# Reshaping a nanobody against a DUF1508 protein

An arginine on a loop of the target, a DUF1508 domain-containing protein from Pseudomonadaceae, met the starting nanobody where its framework adjoined the binding loops CDR1 and CDR2. Neighbouring target strands carried more arginines and lysines, making the site strongly basic.

Target sequence: MSGWFELKKSSSGTWRVRLKTAEATLLDKGQFDDRAAAEASIALFRENCVHPERYVRRIDSSGKNYFKLRSANRDIITKSHLYDSEPTLDKAIETIMRVGTTQLIKEA

Starting nanobody: QVQLQESGGGLVQAGGSLRLSCAASGNTSSIDEMGWYRQAPGKEREFVAGIDSKGTSYADSVKGRFTISRDNAKNTVYLQMNSLKPEDTAVYYCAADIDLEERLYWGQGTQVTVSS

That arginine was target R74. Binder D32, E33, D52 and D97 formed salt bridges across the patch it shared with target R58, K68, R70 and K79, while CDR3 also lay against target D60, Y66, I76 and L82. All structures and binding effects here were computed, not measured.

Each variant was built on the working design, the best one so far, and compared with it. Residues belong to the binder unless marked as the target's.

## S57->D + D97->E

Engineered into the starting design, S57->D + D97->E greatly loosened predicted binding. S57 in CDR2 had hydrogen-bonded to target R74, and D97 in CDR3 had paired with target K68 and K79. Acidic replacements might seem suited to such partners, but the variant could not be placed reliably, leaving the cause unclear.

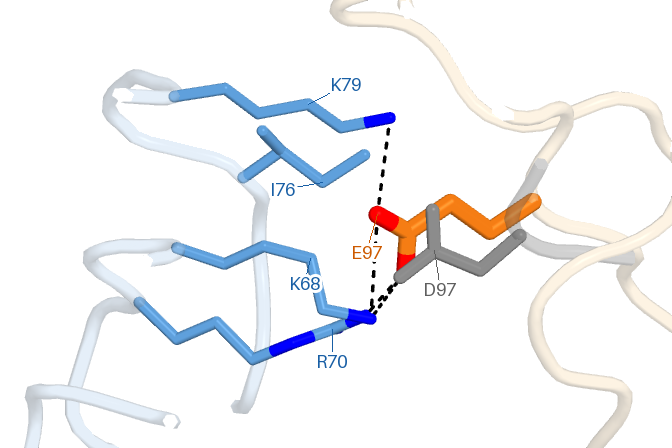
D97->E beside target K68, R70, I76 and K79, with the old side chain gray, the new one orange and target residues blue. Here and below, any dashes link polar atoms that lie close in one sampled model; the description keeps to bonds found in a majority of the models.

## E33->D + E101->D

Introducing E33->D + E101->D sharply lowered predicted binding. E33 in CDR1 had bridged target K68, R70 and R74, while E101 in CDR3 had bonded to target K79 through its backbone. Aspartate keeps the charge but may have lacked the reach. No dependable pose emerged to check this.

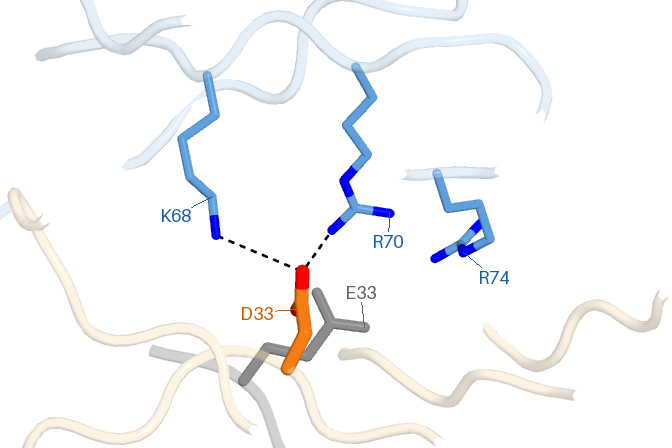
E33->D with target K68, R70 and R74.

## E33->Y

Once E33->Y was introduced, the nanobody became a weaker binder in the prediction. Its placement was uncertain, but neutral tyrosine cannot replace salt bridges to target K68, R70 and R74, which suggested that the charge mattered.

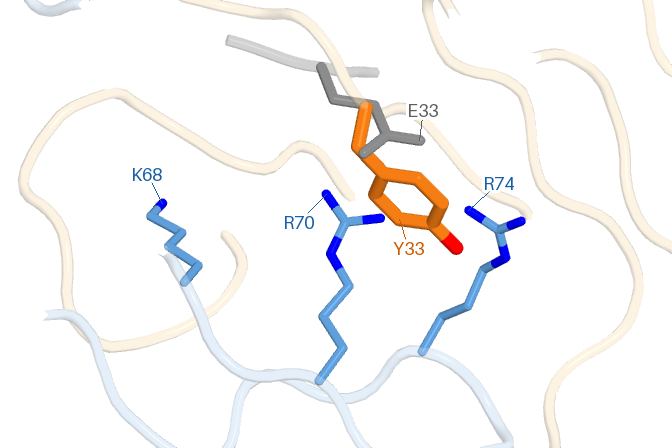
E33->Y with target K68, R70 and R74.

## L100->T

L100->T was predicted to enhance affinity over the starting design. In CDR3, leucine had rested against target Y66 and L82. The smaller threonine kept the former contact and added a backbone hydrogen bond to target K79.

Elsewhere, E33 and D97 gained salt bridges to target R58, while D32 and E33 lost theirs to target K68. The benefit may have come from this wider rearrangement. This variant became the working design.

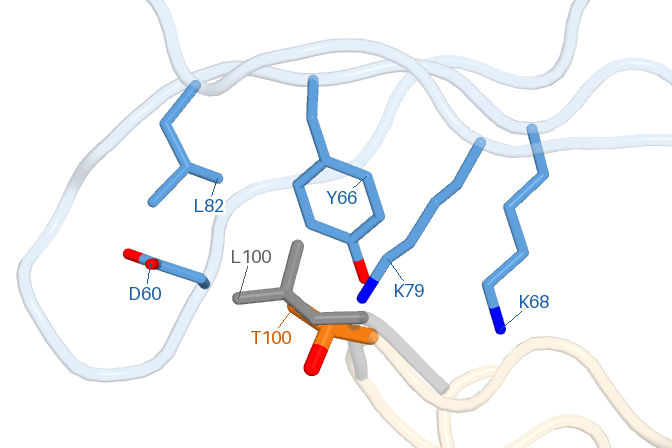
L100->T among target D60, Y66, K68, K79 and L82.

## I98->L + D99->W

With I98->L + D99->W, modelled binding weakened greatly. The backbone hydrogen bond from position 98 moved from target K68 to K79. Tryptophan lay against target D60 and Y66, but D99's backbone bonds to target Y66 and K68 disappeared. Together, the replacements probably shifted CDR3 along the target's strands.

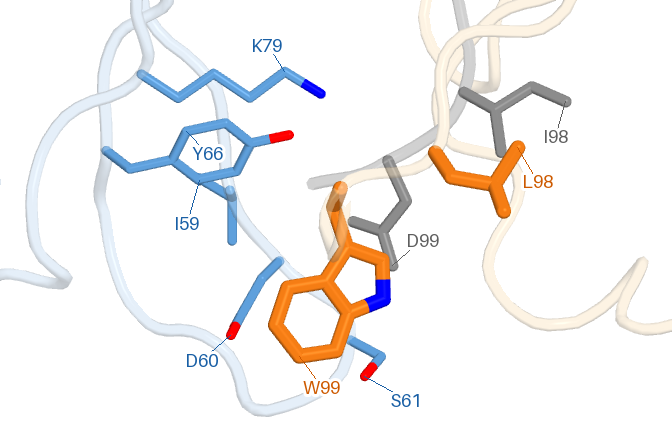
I98->L + D99->W near target D60, S61, Y66 and K79.

## S57->Y

Built into the working design, S57->Y loosened predicted binding considerably. Serine's hydrogen bond to target R74 gave way to ring packing, while framework Y37 lost its packing on that arginine and R45 its backbone bond to target N73. In this background, accommodating the ring seemed to disturb the framework contacts.

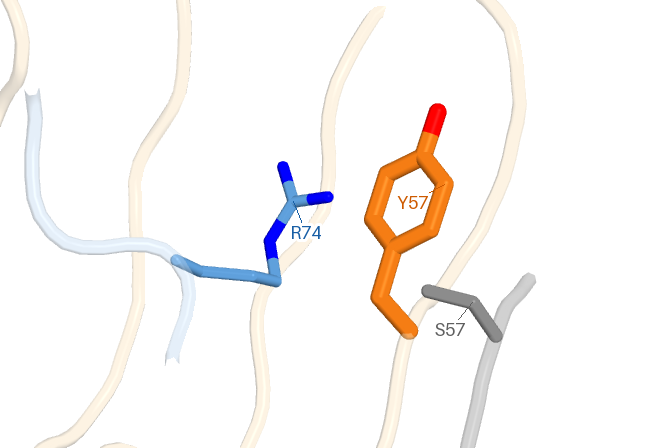
S57->Y beside target R74.

## T100->Y

Introducing T100->Y lowered computed binding steeply. Tyrosine hydrogen-bonded to target D60 and touched target L82, but gave up threonine's contacts with target Y66 and K79. E33 and D97 also lost their bridges to target R58, so the bulky ring may have undone the earlier rearrangement.

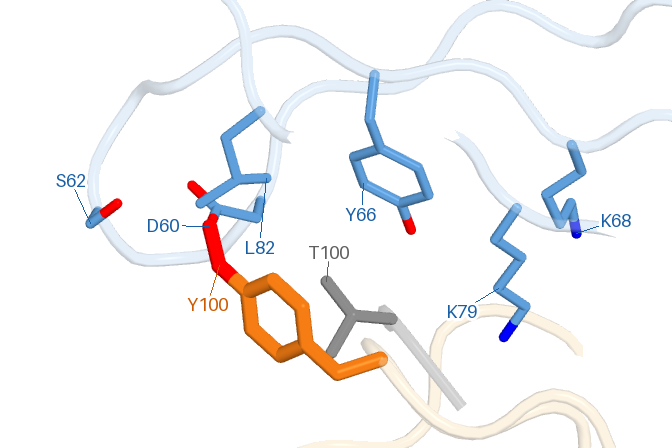
T100->Y among target D60, Y66, K79 and L82.

## D32->E + S57->Y + T100->L

Once D32->E + S57->Y + T100->L was introduced, the nanobody became a tighter predicted binder. E32 in CDR1 rested against target R58 without the former salt bridge, and Y57 lay on target R74. The restored leucine packed against target D60 and Y66, bonding to the latter through its backbone, while D97 gained a bridge to target R70.

Y57 had fared poorly alone, and leucine had earlier lost to threonine, so their value apparently depended on context. All three replacements were carried forward.

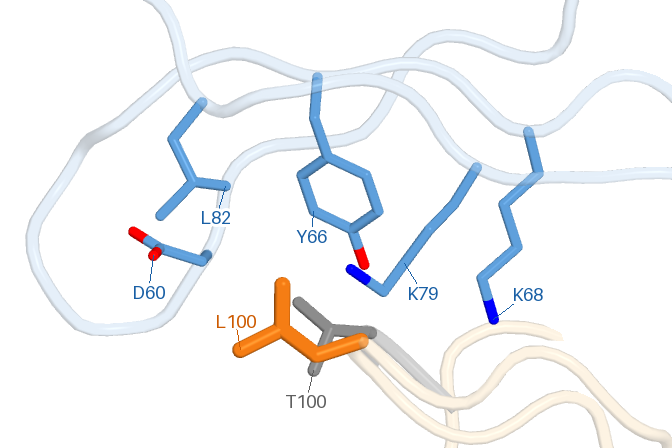
T100->L among target D60, Y66, K68, K79 and L82.

## D99->M + R103->E

D99->M + R103->E, compared with the working design, was predicted to enhance affinity. Methionine gave up a hydrogen bond to target Y66 but lay along target D60 and S61, removing a negative charge from beside an acid. Position 103, also in CDR3, only grazed target I76 before and after, though its charge reversal may have suited the basic site.

E32 also gained salt bridges to target R58 and K68 and a hydrogen bond to target Y66. Neither replacement could be credited separately, and both entered the working design.

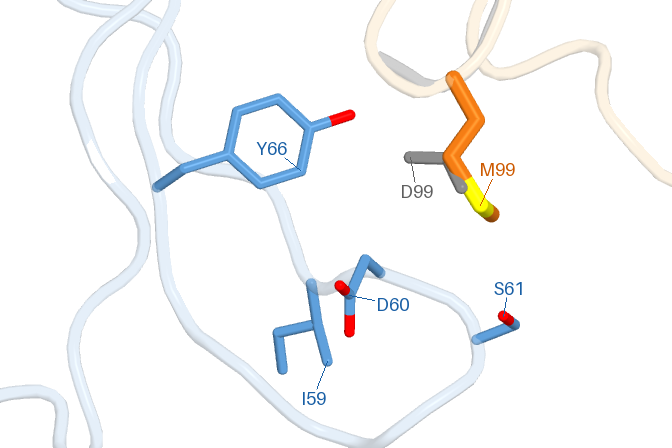
D99->M near target I59, D60, S61 and Y66.

## M99->F + E101->M + L104->I

With M99->F + E101->M + L104->I, predicted binding fell sharply. Phenylalanine contacted target Y66 instead of D60 and S61, and L100 also lost touch with target D60. Position 101 kept its backbone bond to target K68, and position 104 its packing on target I76. The lost packing or the removed negative charge could have been responsible.

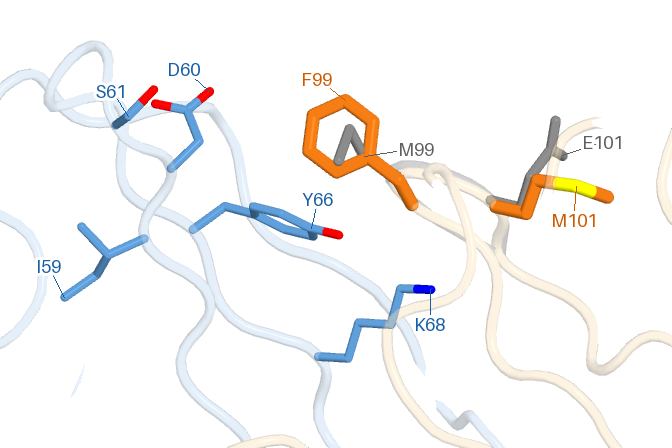
M99->F + E101->M near target D60, S61, Y66 and K68.

## E32->D

Engineered into the working design, E32->D greatly loosened modelled binding. Aspartate still paired with target R58 and K68, but lost the packing on that arginine and the hydrogen bond to target Y66. E33 lost its bridge to target R58 too. Since charge was unchanged, this lone reversal suggested that glutamate's extra reach mattered here.

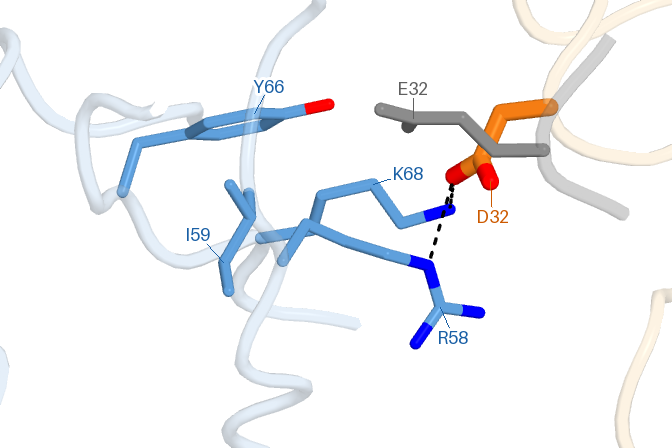
E32->D with target R58, I59, Y66 and K68.

## E32->Y + L100->V + L104->M

Introducing E32->Y + L100->V + L104->M lowered predicted binding by a wide margin. Valine and methionine kept the leucines' contacts. Tyrosine still leaned on target R58, but lacked glutamate's salt bridges and its hydrogen bond to target Y66. Position 32 was thus the likeliest cause, although it was not isolated.

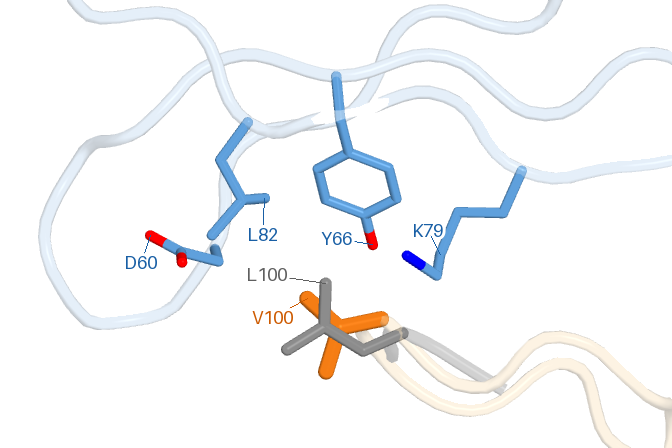
L100->V among target D60, Y66, K79 and L82.

## L104->Y

Once L104->Y was introduced, the nanobody was expected to be a weaker binder. Tyrosine stayed against target I76 and added a hydrogen bond to the backbone of target R74. However, Y37 and D97 lost their polar contacts with target R70, so the new bond apparently cost more than it supplied.

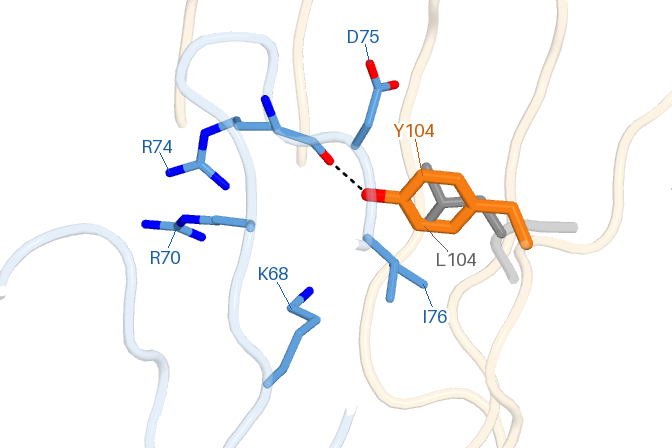
L104->Y near target R70, R74, D75 and I76.

## D52->Y + K54->Q + D97->E

D52->Y + K54->Q + D97->E was predicted to reduce affinity far below that of the working design. In CDR2, D52 had paired with target R58 and K54 had bonded to the backbone of target R57. D97 had bridged target R58, K68 and R70. Disruption of this network was plausible, but no trustworthy pose was available to show it.

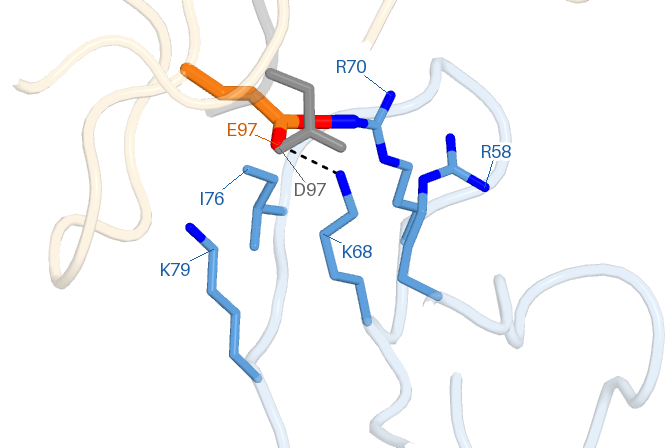
D97->E with target R58, K68, R70, I76 and K79.

## D97->Y + E102->D

With D97->Y + E102->D, computed binding weakened severely. Tyrosine removed an acid from the middle of the basic patch, and aspartate shortened a CDR3 side chain that had paired with target K29 and rested on target K79. Either could have hurt, and the new contacts were uncertain.

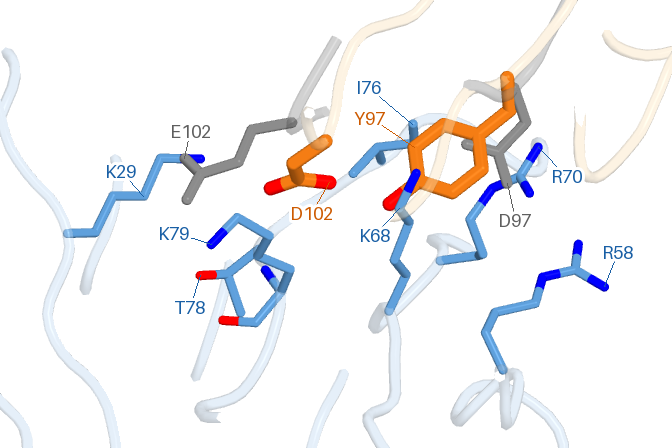
D97->Y + E102->D laid onto the earlier design's pose, near target K29, R58, K68, R70 and K79.

## E32->I + E33->Y + E103->Q

Built into the working design, E32->I + E33->Y + E103->Q greatly loosened predicted binding. The nanobody adopted a different pose, with I32 against target V56 and R58, Y33 against target R74, and Q103 just brushing target R70. Packing apparently could not substitute for the CDR1 salt bridges.

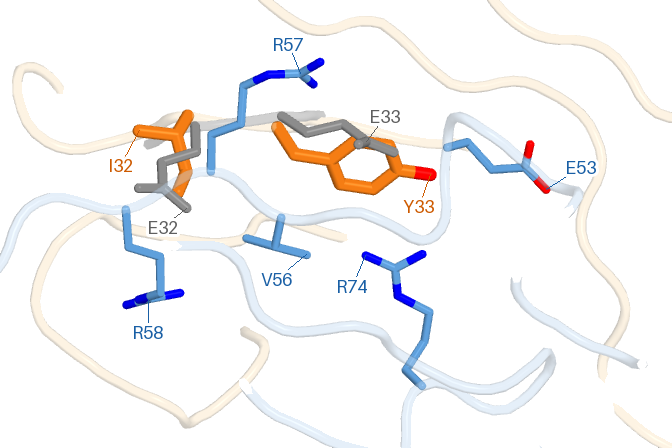
E32->I + E33->Y near target V56, R58 and R74, with the old binder laid onto the new pose.

## D97->M + I98->T

Introducing D97->M + I98->T lowered predicted binding steeply. Methionine could not supply D97's salt bridges, whereas I98 had bonded to target K68 through its backbone, which threonine could in principle still do. That pointed to the lost charge, though the variant had no reliable placement to confirm it.

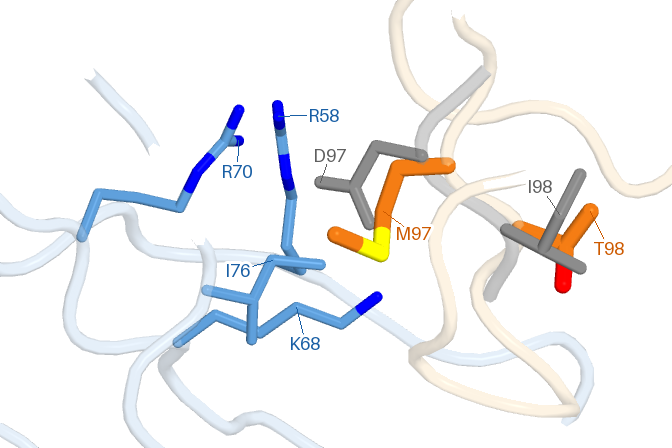
D97->M + I98->T laid onto the earlier design's pose, near target R58, K68, R70 and I76.

## The resulting design: D32->E + S57->Y + D99->M + R103->E

The best design carried these four replacements, with position 100 back at leucine. Its interface was modelled with confidence, and its predicted binding was far better than the starting nanobody's.

Final sequence: QVQLQESGGGLVQAGGSLRLSCAASGNTSSIEEMGWYRQAPGKEREFVAGIDSKGTYYADSVKGRFTISRDNAKNTVYLQMNSLKPEDTAVYYCAADIMLEEELYWGQGTQVTVSS

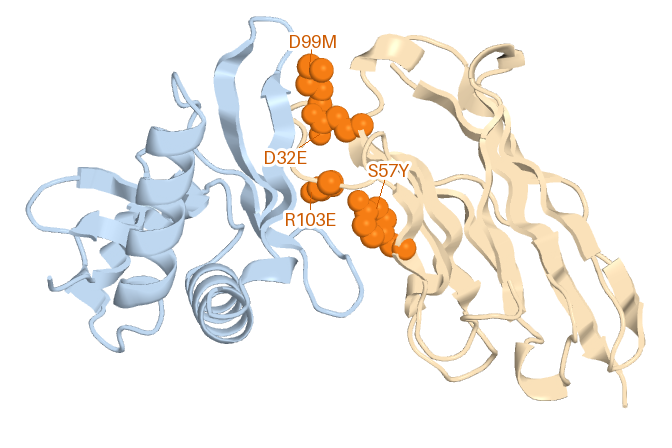
The whole final complex, with the target pale blue, the binder pale orange and side chains that differ from the start as orange spheres.

## What this target wants from a binder

The predictions favored acids at binder positions 32, 33, 52 and 97, facing target R58, K68, R70 and R74, with E102 reaching target K29. Single replacements supported glutamate over aspartate at 32 and over tyrosine at 33. Every variant that altered D97 fared much worse, although each carried other changes.

Around this charged core, the favored design placed flexible or aliphatic side chains: M99 against target D60 and S61, L100 against target D60 and Y66, and L104 against target I76. CDR3 backbone bonds held target Y66 and K68, while framework Y37, R45 and F47 held the target's N73 and R74 loop. Y57 and E103 were favored only as parts of combinations.

The predictions argued against removing or resizing the final design's core acids, and against aromatic rings at 99, 100 or 104, where new contacts came at the expense of existing ones.